Side-chain substitutions in an antibody Fv designed against Sigma-24

The Fv covers a helical surface of Sigma-24 from Gammaproteobacteria, where aromatic and aliphatic side chains lie among amides and charged groups. All structures and binding changes are computed predictions for each variant, not measurements.

Target sequence: MSEQLTDQVLVERIQKGDKNAFNVLVVRYQNKVAALVSRYVPQADVPDVVQESFIKAYRALASFSR

Starting Fv: VH: EVQLLESGGGLVQPGGSLRLSCAASGFTFSKYGMNWVRQAPGKGLEWVSSINSESILTYYADSLKGRFTISRDNSKNTLYLQMNSLRAEDTAVYYCARTDKRKTDIWGQGTLVTVSS VL: QSVLTQPPSASGTPGQRVTISCTGTSSFNIGKRLVSWYQQLPGTAPKLLIYGNDKRASGVPNRFSGSKSGTSASLAISGLRSEDFADYYCGTLDSSTNQYVFGGGTRLEIK

Predicted starting complex, target first:
Amino acid sequence: MSEQLTDQVLVERIQKGDKNAFNVLVVRYQNKVAALVSRYVPQADVPDVVQESFIKAYRALASFSR
Amino acid sequence: EVQLLESGGGLVQPGGSLRLSCAASGFTFSKYGMNWVRQAPGKGLEWVSSINSESILTYYADSLKGRFTISRDNSKNTLYLQMNSLRAEDTAVYYCARTDKRKTDIWGQGTLVTVSS
Amino acid sequence: QSVLTQPPSASGTPGQRVTISCTGTSSFNIGKRLVSWYQQLPGTAPKLLIYGNDKRASGVPNRFSGSKSGTSASLAISGLRSEDFADYYCGTLDSSTNQYVFGGGTRLEIK
């Protein structure tokens, strides 16, 4: 099996502006985040809340550069 | 009027590459998510890829196996699909479509990609 | 191969009402998901008919209606007309992967 990049490597790339690295992180955690969110909001709203959560995470990671 | 117009389709050999474009007009392109959807001749619709308004979130159908890349240039009101390592099974009409959350309300007319020797 | 199952064909006569079903496979429950319906006339691009299970898109006549009950979604077309000859697709977002999925499509023939 191909080895996946670690979360730490992905975060470092994201902080340098690599949005493709963020896509890898999103794919990795989409199901887990959706499962968590589904405990607190109606299922019809889950996709929107999950997307908002990832967008906020991206913005936080990207602004935490240095 | 609100319009989407795909271009860049054509005949390509297996293993080749193409880049599709989708020109948007009549709405604020940067406010909307965008999709590519394809339809093989005589077959049903197959979702290919999605991108959010800011290019932060991108998603791909598993069947693409990392061969395609969606992108957009909001300054040019244009959506792109870079297709690499093309196979006969990628032969389809490719549509771009606008999404406002889960309402996919505007579709282009499609561009035909034919992958054949 | 889709997680959404539609009958491959349906038929009716002018003036009749028909329904087209869309059900998730045993592993894909659409009961709490938002379902959309699309019409594709021969040789044309798809067109949104219904979104949010039961909301008509702009310009869609009220003889098209959507509903969802339990794990099945339905598109109903009343007052059938010859121009309703088309393929009809259901679609929904798989929230666990955020990937969109279409049903296999239903060819509606007007006899």
């Amino acid at each position: 099996m191909s080895e996946q990049l670690t979360d730490q490597v992905l975060v470092e790339r994201i902080q340098k502006g690599d949005k493709n690295a963020f896509n890898v992180l999103v794919v990795r955690y989409q199901n887990k985040v959706a499962a968590l969110v589904s405990r607190y909001v109606p299922q019809a709203d889950v996709p929107d809340v999950v997307q908002e959560s990832f967008i906020k995470a991206y913005r936080a990671l990207a602004s935490f550069s240095r | 009027e609100v319009q989407l117009l795909e271009s860049g389709g054509g005949l390509v050999q297996p293993g080749g590459s193409l880049r599709l474009s989708c020109a948007a007009s009549g709405f604020t392109f940067s406010k909307y998510g965008m999709n590519w959807v394809r339809q093989a001749p005589g077959k049903g619709l197959e979702w290919v890829s999605s991108i959010n308004s800011e290019s932060i979130l991108t998603y791909y159908a598993d069947s693409l196996k990392g061969r395609f890349t969606i992108s957009r240039d909001n300054s040019k009101n244009t959506l792109y699909l870079q297709m690499n390592s093309l196979r006969a099974e990628d032969t389809a009409v490719y549509y771009c479509a606008r999404t406002d959350k889960r309402k996919t309300d505007i579709w282009g007319q499609g561009t035909l990609v034919t992958v054949s020797s | 191969q889709s997680v959404l199952t539609q009958p491959p064909s349906a038929s009716g006569t002018p003036g009749q009402r028909v329904t087209i079903s869309c059900t998730g496979t045993s592993s894909f429950n659409i009961g709490k998901r938002l379902v959309s319906w699309y019409q594709q006339l021969p040789g044309t691009a798809p067109k949104l008919l219904i979104y949010g299970n039961d909301k008509r898109a702009s310009g869609v006549p009220n003889r098209f209606s959507g509903s969802k009950s339990g794990t099945s979604a339905s598109l109903a077309i009343s007052g059938l007309r010859s121009e309703d000859f088309a393929d009809y697709y259901c679609g929904t977002l798989d929230s666990s992967t955020n990937q969109y999925v279409f049903g296999g499509g239903t060819r509606l023939e007007i006899k």

Numbering is sequential along each chain. Each mutant is compared with its parent, the best design so far.

Heavy-chain Y59I gives a predicted loss in binding. The CDR-H2 tyrosine rests on target V26 and hydrogen-bonds to target Q30. The mutant cannot be placed reliably, but isoleucine lacks both the ring and the hydroxyl, which plausibly explains the loss.

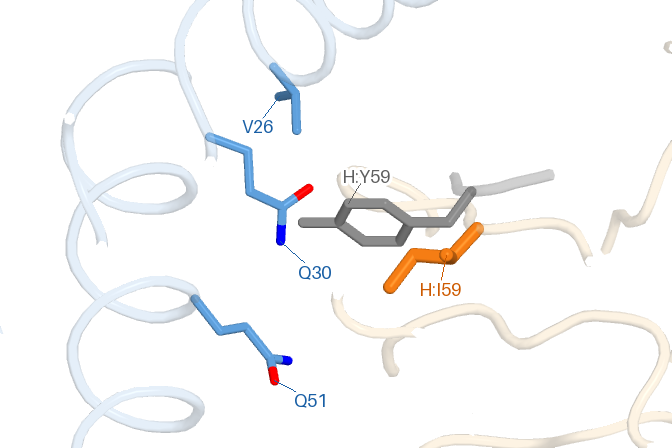
Heavy-chain Y59I, with the old side chain gray, the new one orange, and target V26, Q30 and Q51 blue. The close-ups each come from a single predicted structure, whose polar contacts are dashed; a bond that most other predictions lack is treated as absent in the text.

With heavy-chain I56L and light-chain K32S, predicted binding deteriorates sharply. In the parent, the isoleucine meets target F22 and Y58, and the lysine lies against target Q43. Altered branching or shorter reach could spoil this packing, although the mutant's position is uncertain.

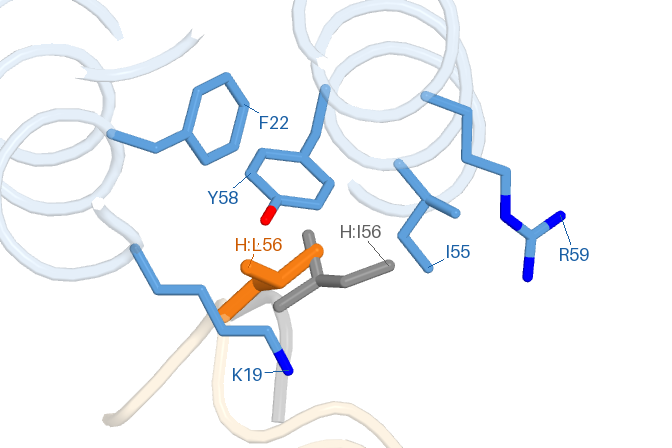
Heavy-chain I56L with target K19, F22, I55, Y58 and R59.

Carrying heavy-chain N52L and light-chain K32M, the Fv is greatly impaired in modelled binding. The asparagine only grazes target I55, while methionine removes the charge from the side chain beside target Q43. No dependable complex emerges to show which change matters.

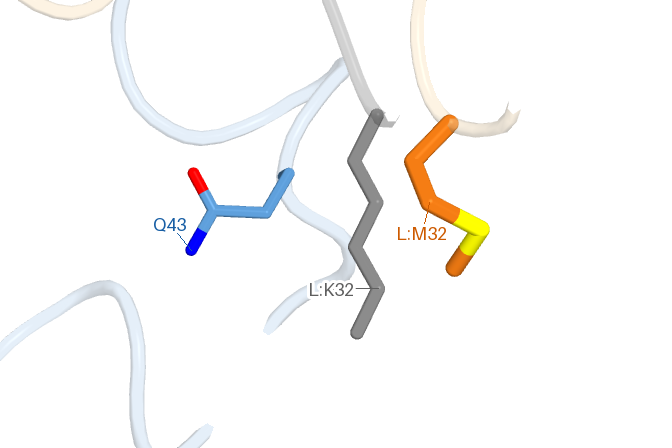
Light-chain K32M with target Q43.

Heavy-chain T58M yields a predicted gain and becomes the parent. Methionine keeps the backbone hydrogen bond to target N23 and trades threonine's side-chain bond for packing against that residue, suggesting that the hydroxyl is dispensable. Elsewhere, heavy-chain Y59 gains packing with target Q30 and light-chain S95 bonds to target Q43, while heavy-chain L57 loses target F22.

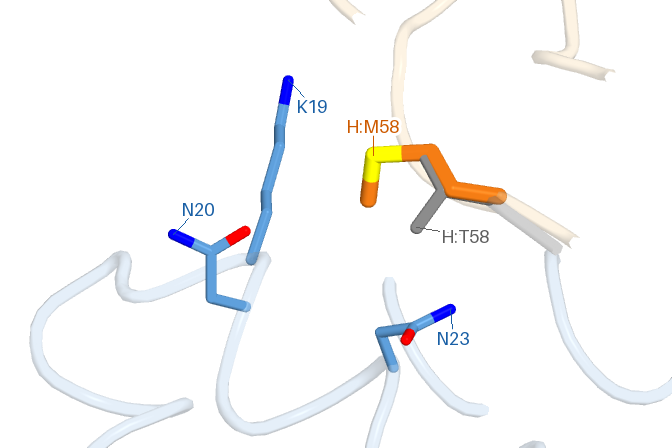
Heavy-chain T58M with target K19, N20 and N23.

For heavy-chain M58I with light-chain L34D, binding is expected to deteriorate greatly. The parent's methionine contacts target N23 and its leucine covers target A44, but the mutant has no reliable placement. A carboxylate is a poor partner for alanine's methyl group, though the branched isoleucine may also contribute.

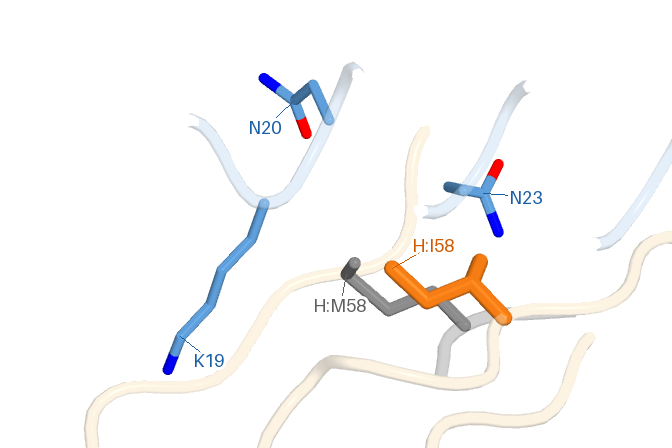
Heavy-chain M58I with target K19, N20 and N23.

Bearing heavy-chain Y59S and light-chain K32Y, the Fv is impaired in predicted binding. Serine is probably too short to replace tyrosine against target V26 and Q30. The replaced lysine contacts target Q43 and shares a backbone hydrogen bond with target A44, and the mutant is too uncertainly placed to show whether a ring preserves either contact.

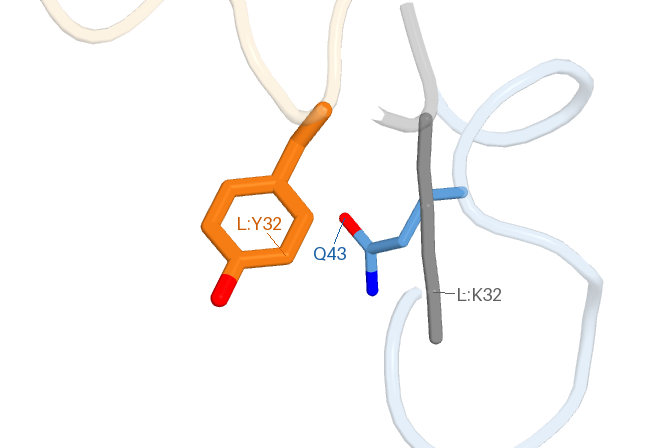
Light-chain K32Y with target Q43.

Light-chain T97V is predicted to be neutral, and the parent stays. Threonine brushes target Q30, whereas valine makes no consistent contact. Light-chain N98 gains a hydrogen bond to target Q30 as heavy-chain Y59 loses its own, and packing lapses between heavy-chain Y59 and target V26 and between heavy-chain M58 and target N23. These shifts appear to balance.

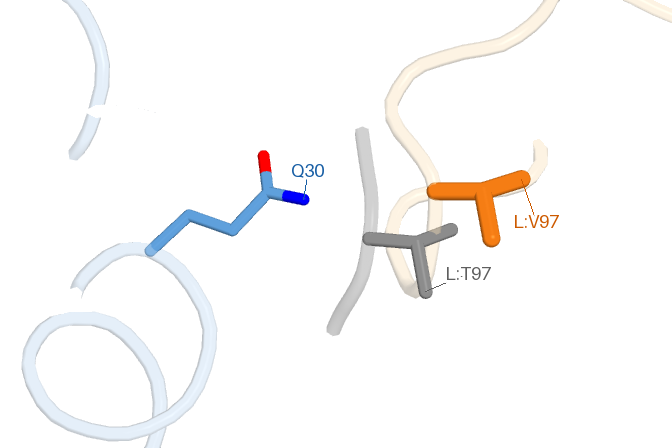
Light-chain T97V with target Q30.

With light-chain S95D and N98Y, predicted binding improves, and both substitutions are kept. Aspartate stays against target P47 but lacks serine's hydrogen bond to target Q43. Tyrosine extends asparagine's contacts with target Q30 and Q51 to target P47 and V50. This added nonpolar coverage may outweigh lost contacts of heavy-chain M58 and Y59, although neither substitution is tested alone.

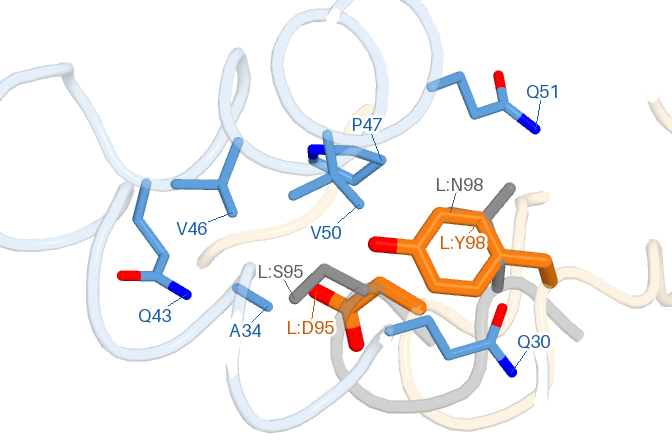
Light-chain N98Y and S95D with target Q30, A34, Q43, V46, P47, V50 and Q51.

Carrying heavy-chain S55Q and light-chain T97V, the Fv is expected to bind less well than the parent. Before and after, these positions only skim target K19 and Q30, respectively, so the contacts do not explain the decline.

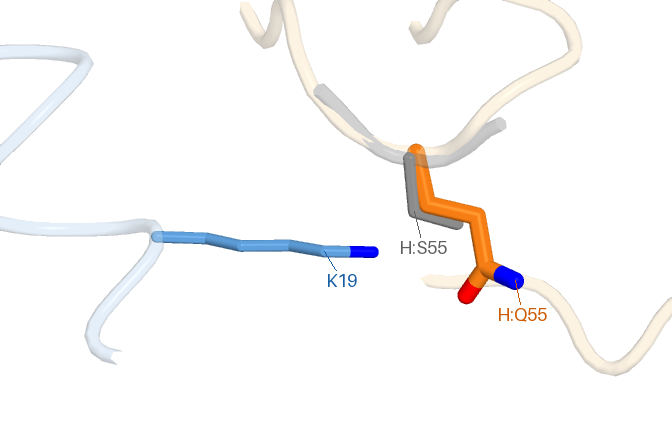
Heavy-chain S55Q with target K19.

Light-chain D95V with Y98G gives a computed gain, making this mutant the parent. Valine retains target P47, adds packing with target A34, and forms a backbone hydrogen bond to target Q30. Glycine gives up tyrosine's broad contact and merely grazes target Q30. Meanwhile, heavy-chain L57 reaches target F54, heavy-chain Y59 recovers target V26 and its bond to Q30, and heavy-chain R102 loses its bond to the target A44 backbone. A nonpolar valine and a nearby glycine may together let CDR-L3 settle more favorably.

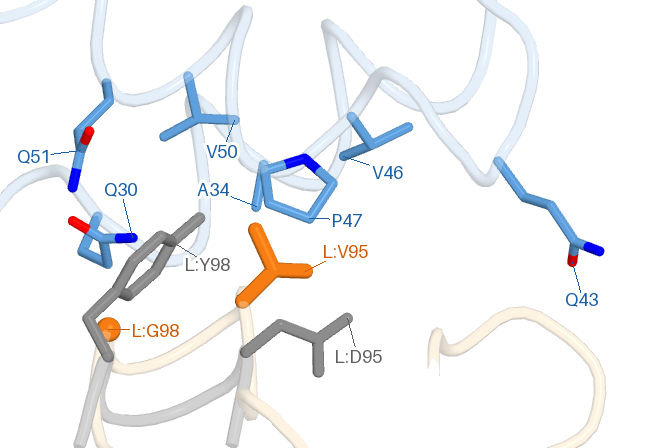
Light-chain D95V and Y98G with target Q30, A34, Q43, V46, P47, V50 and Q51.

For heavy-chain S55H with M58K, modelled binding deteriorates. Histidine turns a glancing contact with target K19 into a hydrogen bond. Lysine, however, brushes only target N23, where methionine also brushes K19 and N20, and heavy-chain I56 loses target I55. Placing a positive charge near target K19 may add to the cost.

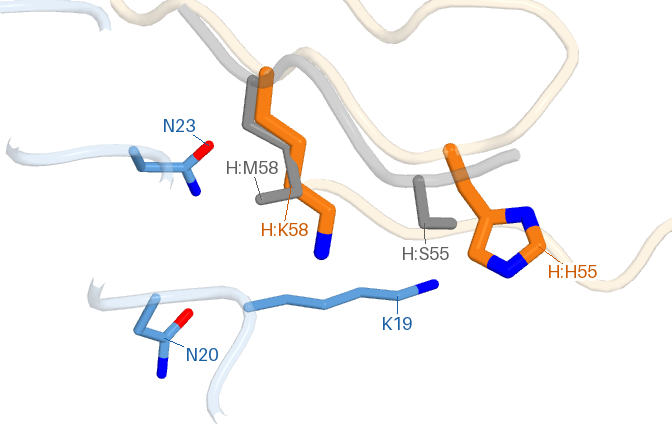
Heavy-chain M58K and S55H with target K19, N20 and N23.

Bearing light-chain S96G and G98E, the Fv is severely impaired in predicted binding. The new glycine keeps the backbone hydrogen bond with target N31 but loses serine's packing there, while glutamate gains bonds to target Q30 and Q51. Greater loop flexibility or a partly buried charge could outweigh those bonds.

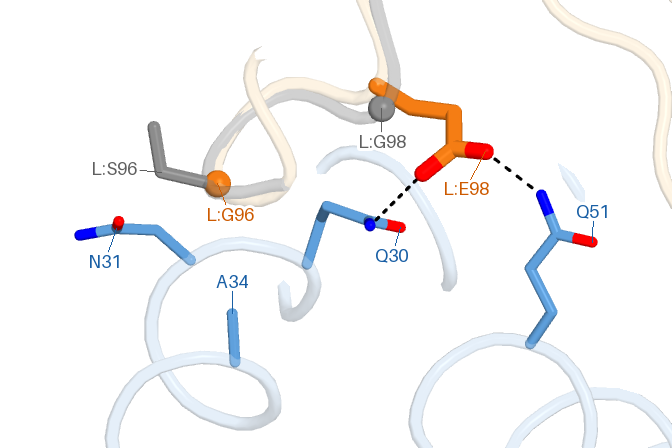
Light-chain S96G and G98E with target Q30, N31, A34 and Q51.

Heavy-chain R102Y with light-chain R33W is computed to be about neutral and is not kept. Tyrosine exchanges arginine's salt bridge to target D48 and contact with target P47 for packing against target A44. Tryptophan brushes target S38, Q43 and V46 from a previously unengaged position. Target Q43 gains a backbone bond from light-chain G31 but loses light-chain K32, so gains and losses may cancel.

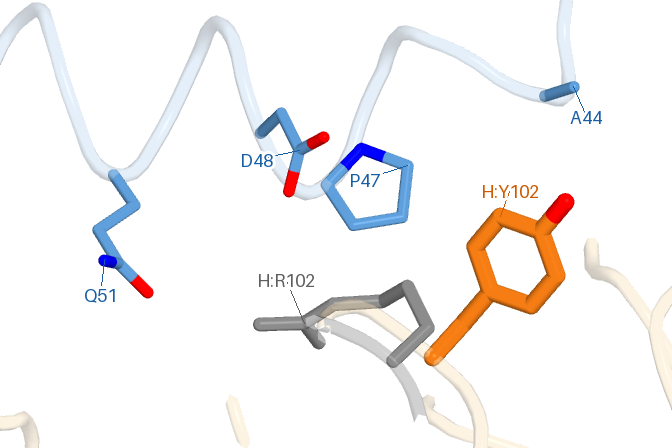
Heavy-chain R102Y with target A44, P47, D48 and Q51.

For heavy-chain D100R, predicted binding persists essentially unchanged, and the parent is retained. Neither side chain engages the target steadily, which probably explains why this CDR-H3 position tolerates charge reversal.

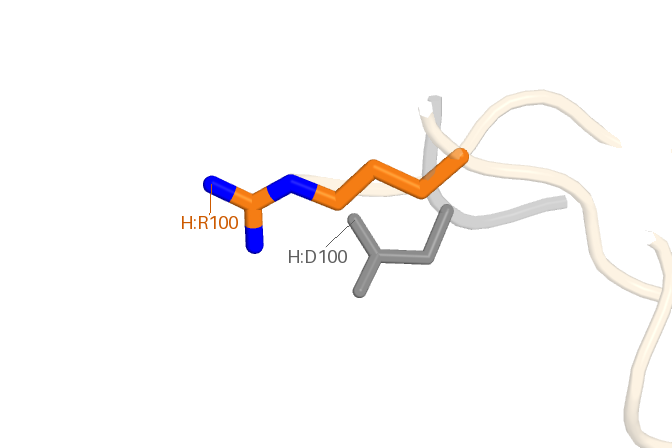
Heavy-chain D100R, with no target residue near enough to draw.

Carrying light-chain G98Q, the Fv is greatly impaired in modelled binding. Where glycine only grazes target Q30, glutamine lies against target Q30, P47 and Q51 and hydrogen-bonds to Q51 and the P47 backbone. However, light-chain V95 loses target A34 and its bond to Q30, and light-chain S96 loses its backbone bond with target N31. Since tyrosine at this position is acceptable alongside light-chain D95, the likely problem is disruption of the particular loop arrangement around light-chain V95.

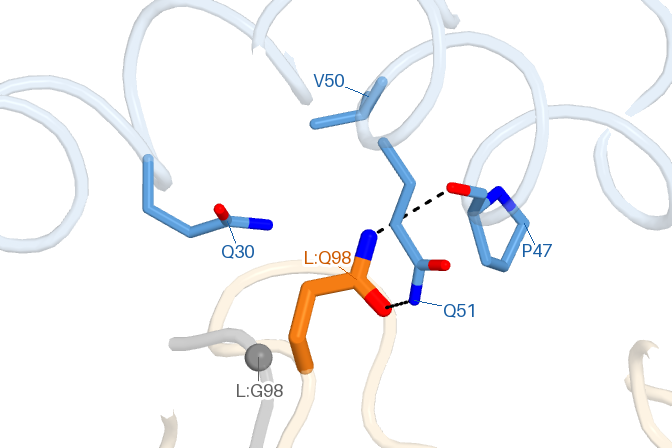
Light-chain G98Q with target Q30, P47, V50 and Q51.

Heavy-chain L57I with light-chain T97W produces a large predicted loss. Leucine spans target V26, Q51, F54 and I55, of which isoleucine retains only F54. Tryptophan adds just a light touch on target N31 to threonine's on Q30, and light-chain V95 and S96 lose the same contacts as in the preceding mutant. Either substitution could be responsible.

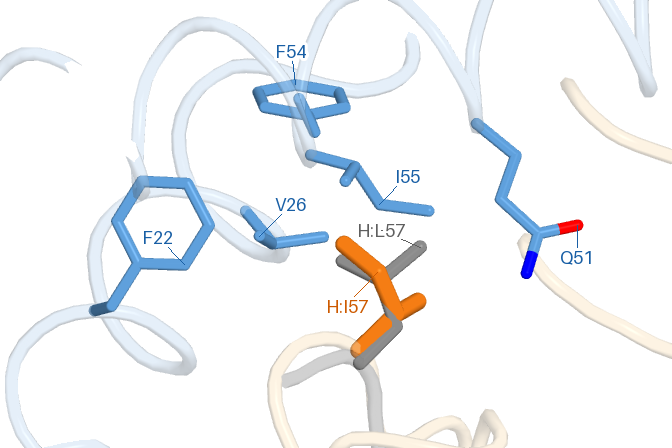
Heavy-chain L57I with target F22, V26, Q51, F54 and I55.

With heavy-chain L57I and light-chain G98V, binding is expected to deteriorate steeply. Isoleucine again keeps only target F54, suggesting that branching near the backbone fits this patch poorly. The new valine rests on target Q30, but light-chain V95 loses target A34, so both substitutions may contribute.

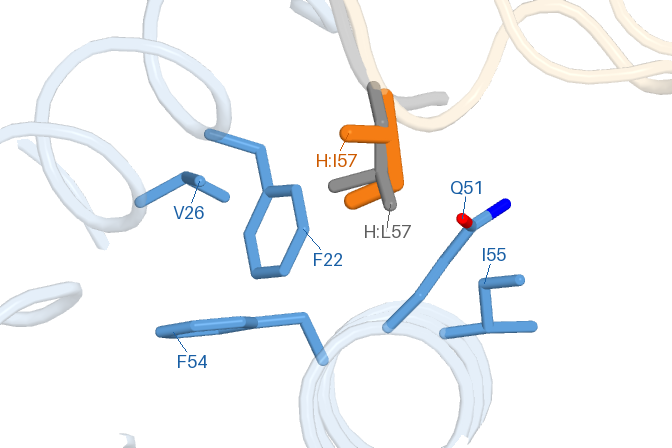
Heavy-chain L57I with target F22, V26, Q51, F54 and I55.

The best design overall carries heavy-chain T58M and light-chain S95V and N98G. It is predicted to bind far better than the starting Fv, with moderate confidence in the modelled interface.

Final Fv: VH: EVQLLESGGGLVQPGGSLRLSCAASGFTFSKYGMNWVRQAPGKGLEWVSSINSESILMYYADSLKGRFTISRDNSKNTLYLQMNSLRAEDTAVYYCARTDKRKTDIWGQGTLVTVSS VL: QSVLTQPPSASGTPGQRVTISCTGTSSFNIGKRLVSWYQQLPGTAPKLLIYGNDKRASGVPNRFSGSKSGTSASLAISGLRSEDFADYYCGTLDVSTGQYVFGGGTRLEIK

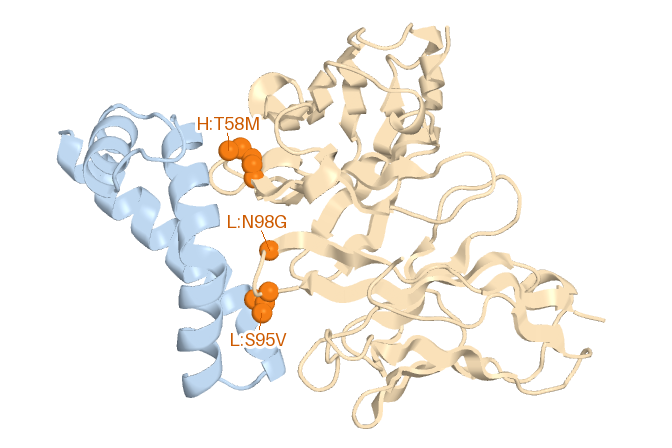
The final complex, with the target pale blue, the Fv pale orange, and side chains that differ from the start as orange spheres.

Against this target, the predictions favor a hydrophobic CDR-H2: heavy-chain I56 against target F22, I55 and Y58, heavy-chain L57 across target V26, Q51, F54 and I55, and heavy-chain Y59 offering a ring and a hydroxyl to target V26 and Q30. Methionine is preferred to threonine at heavy-chain position 58. Heavy-chain E54 and R102 form salt bridges with target R59 and D48, although the first is never varied and the second may be replaceable.

In the light chain, the predictions favor a compact nonpolar residue at position 95 against target A34 and P47, paired with glycine at 98 and with serine at 96 beside target N31. Light-chain K32, L34 and L93 cover target Q43, A44 and P47, respectively. Changes to avoid are shrinking heavy-chain Y59 and adding a side chain at light-chain position 98 alongside V95. Paired substitutions also caution against altering the branching of heavy-chain I56 or L57 and replacing light-chain K32 or L34. Extra hydrogen bonds appear to help little when they displace existing packing and backbone contacts.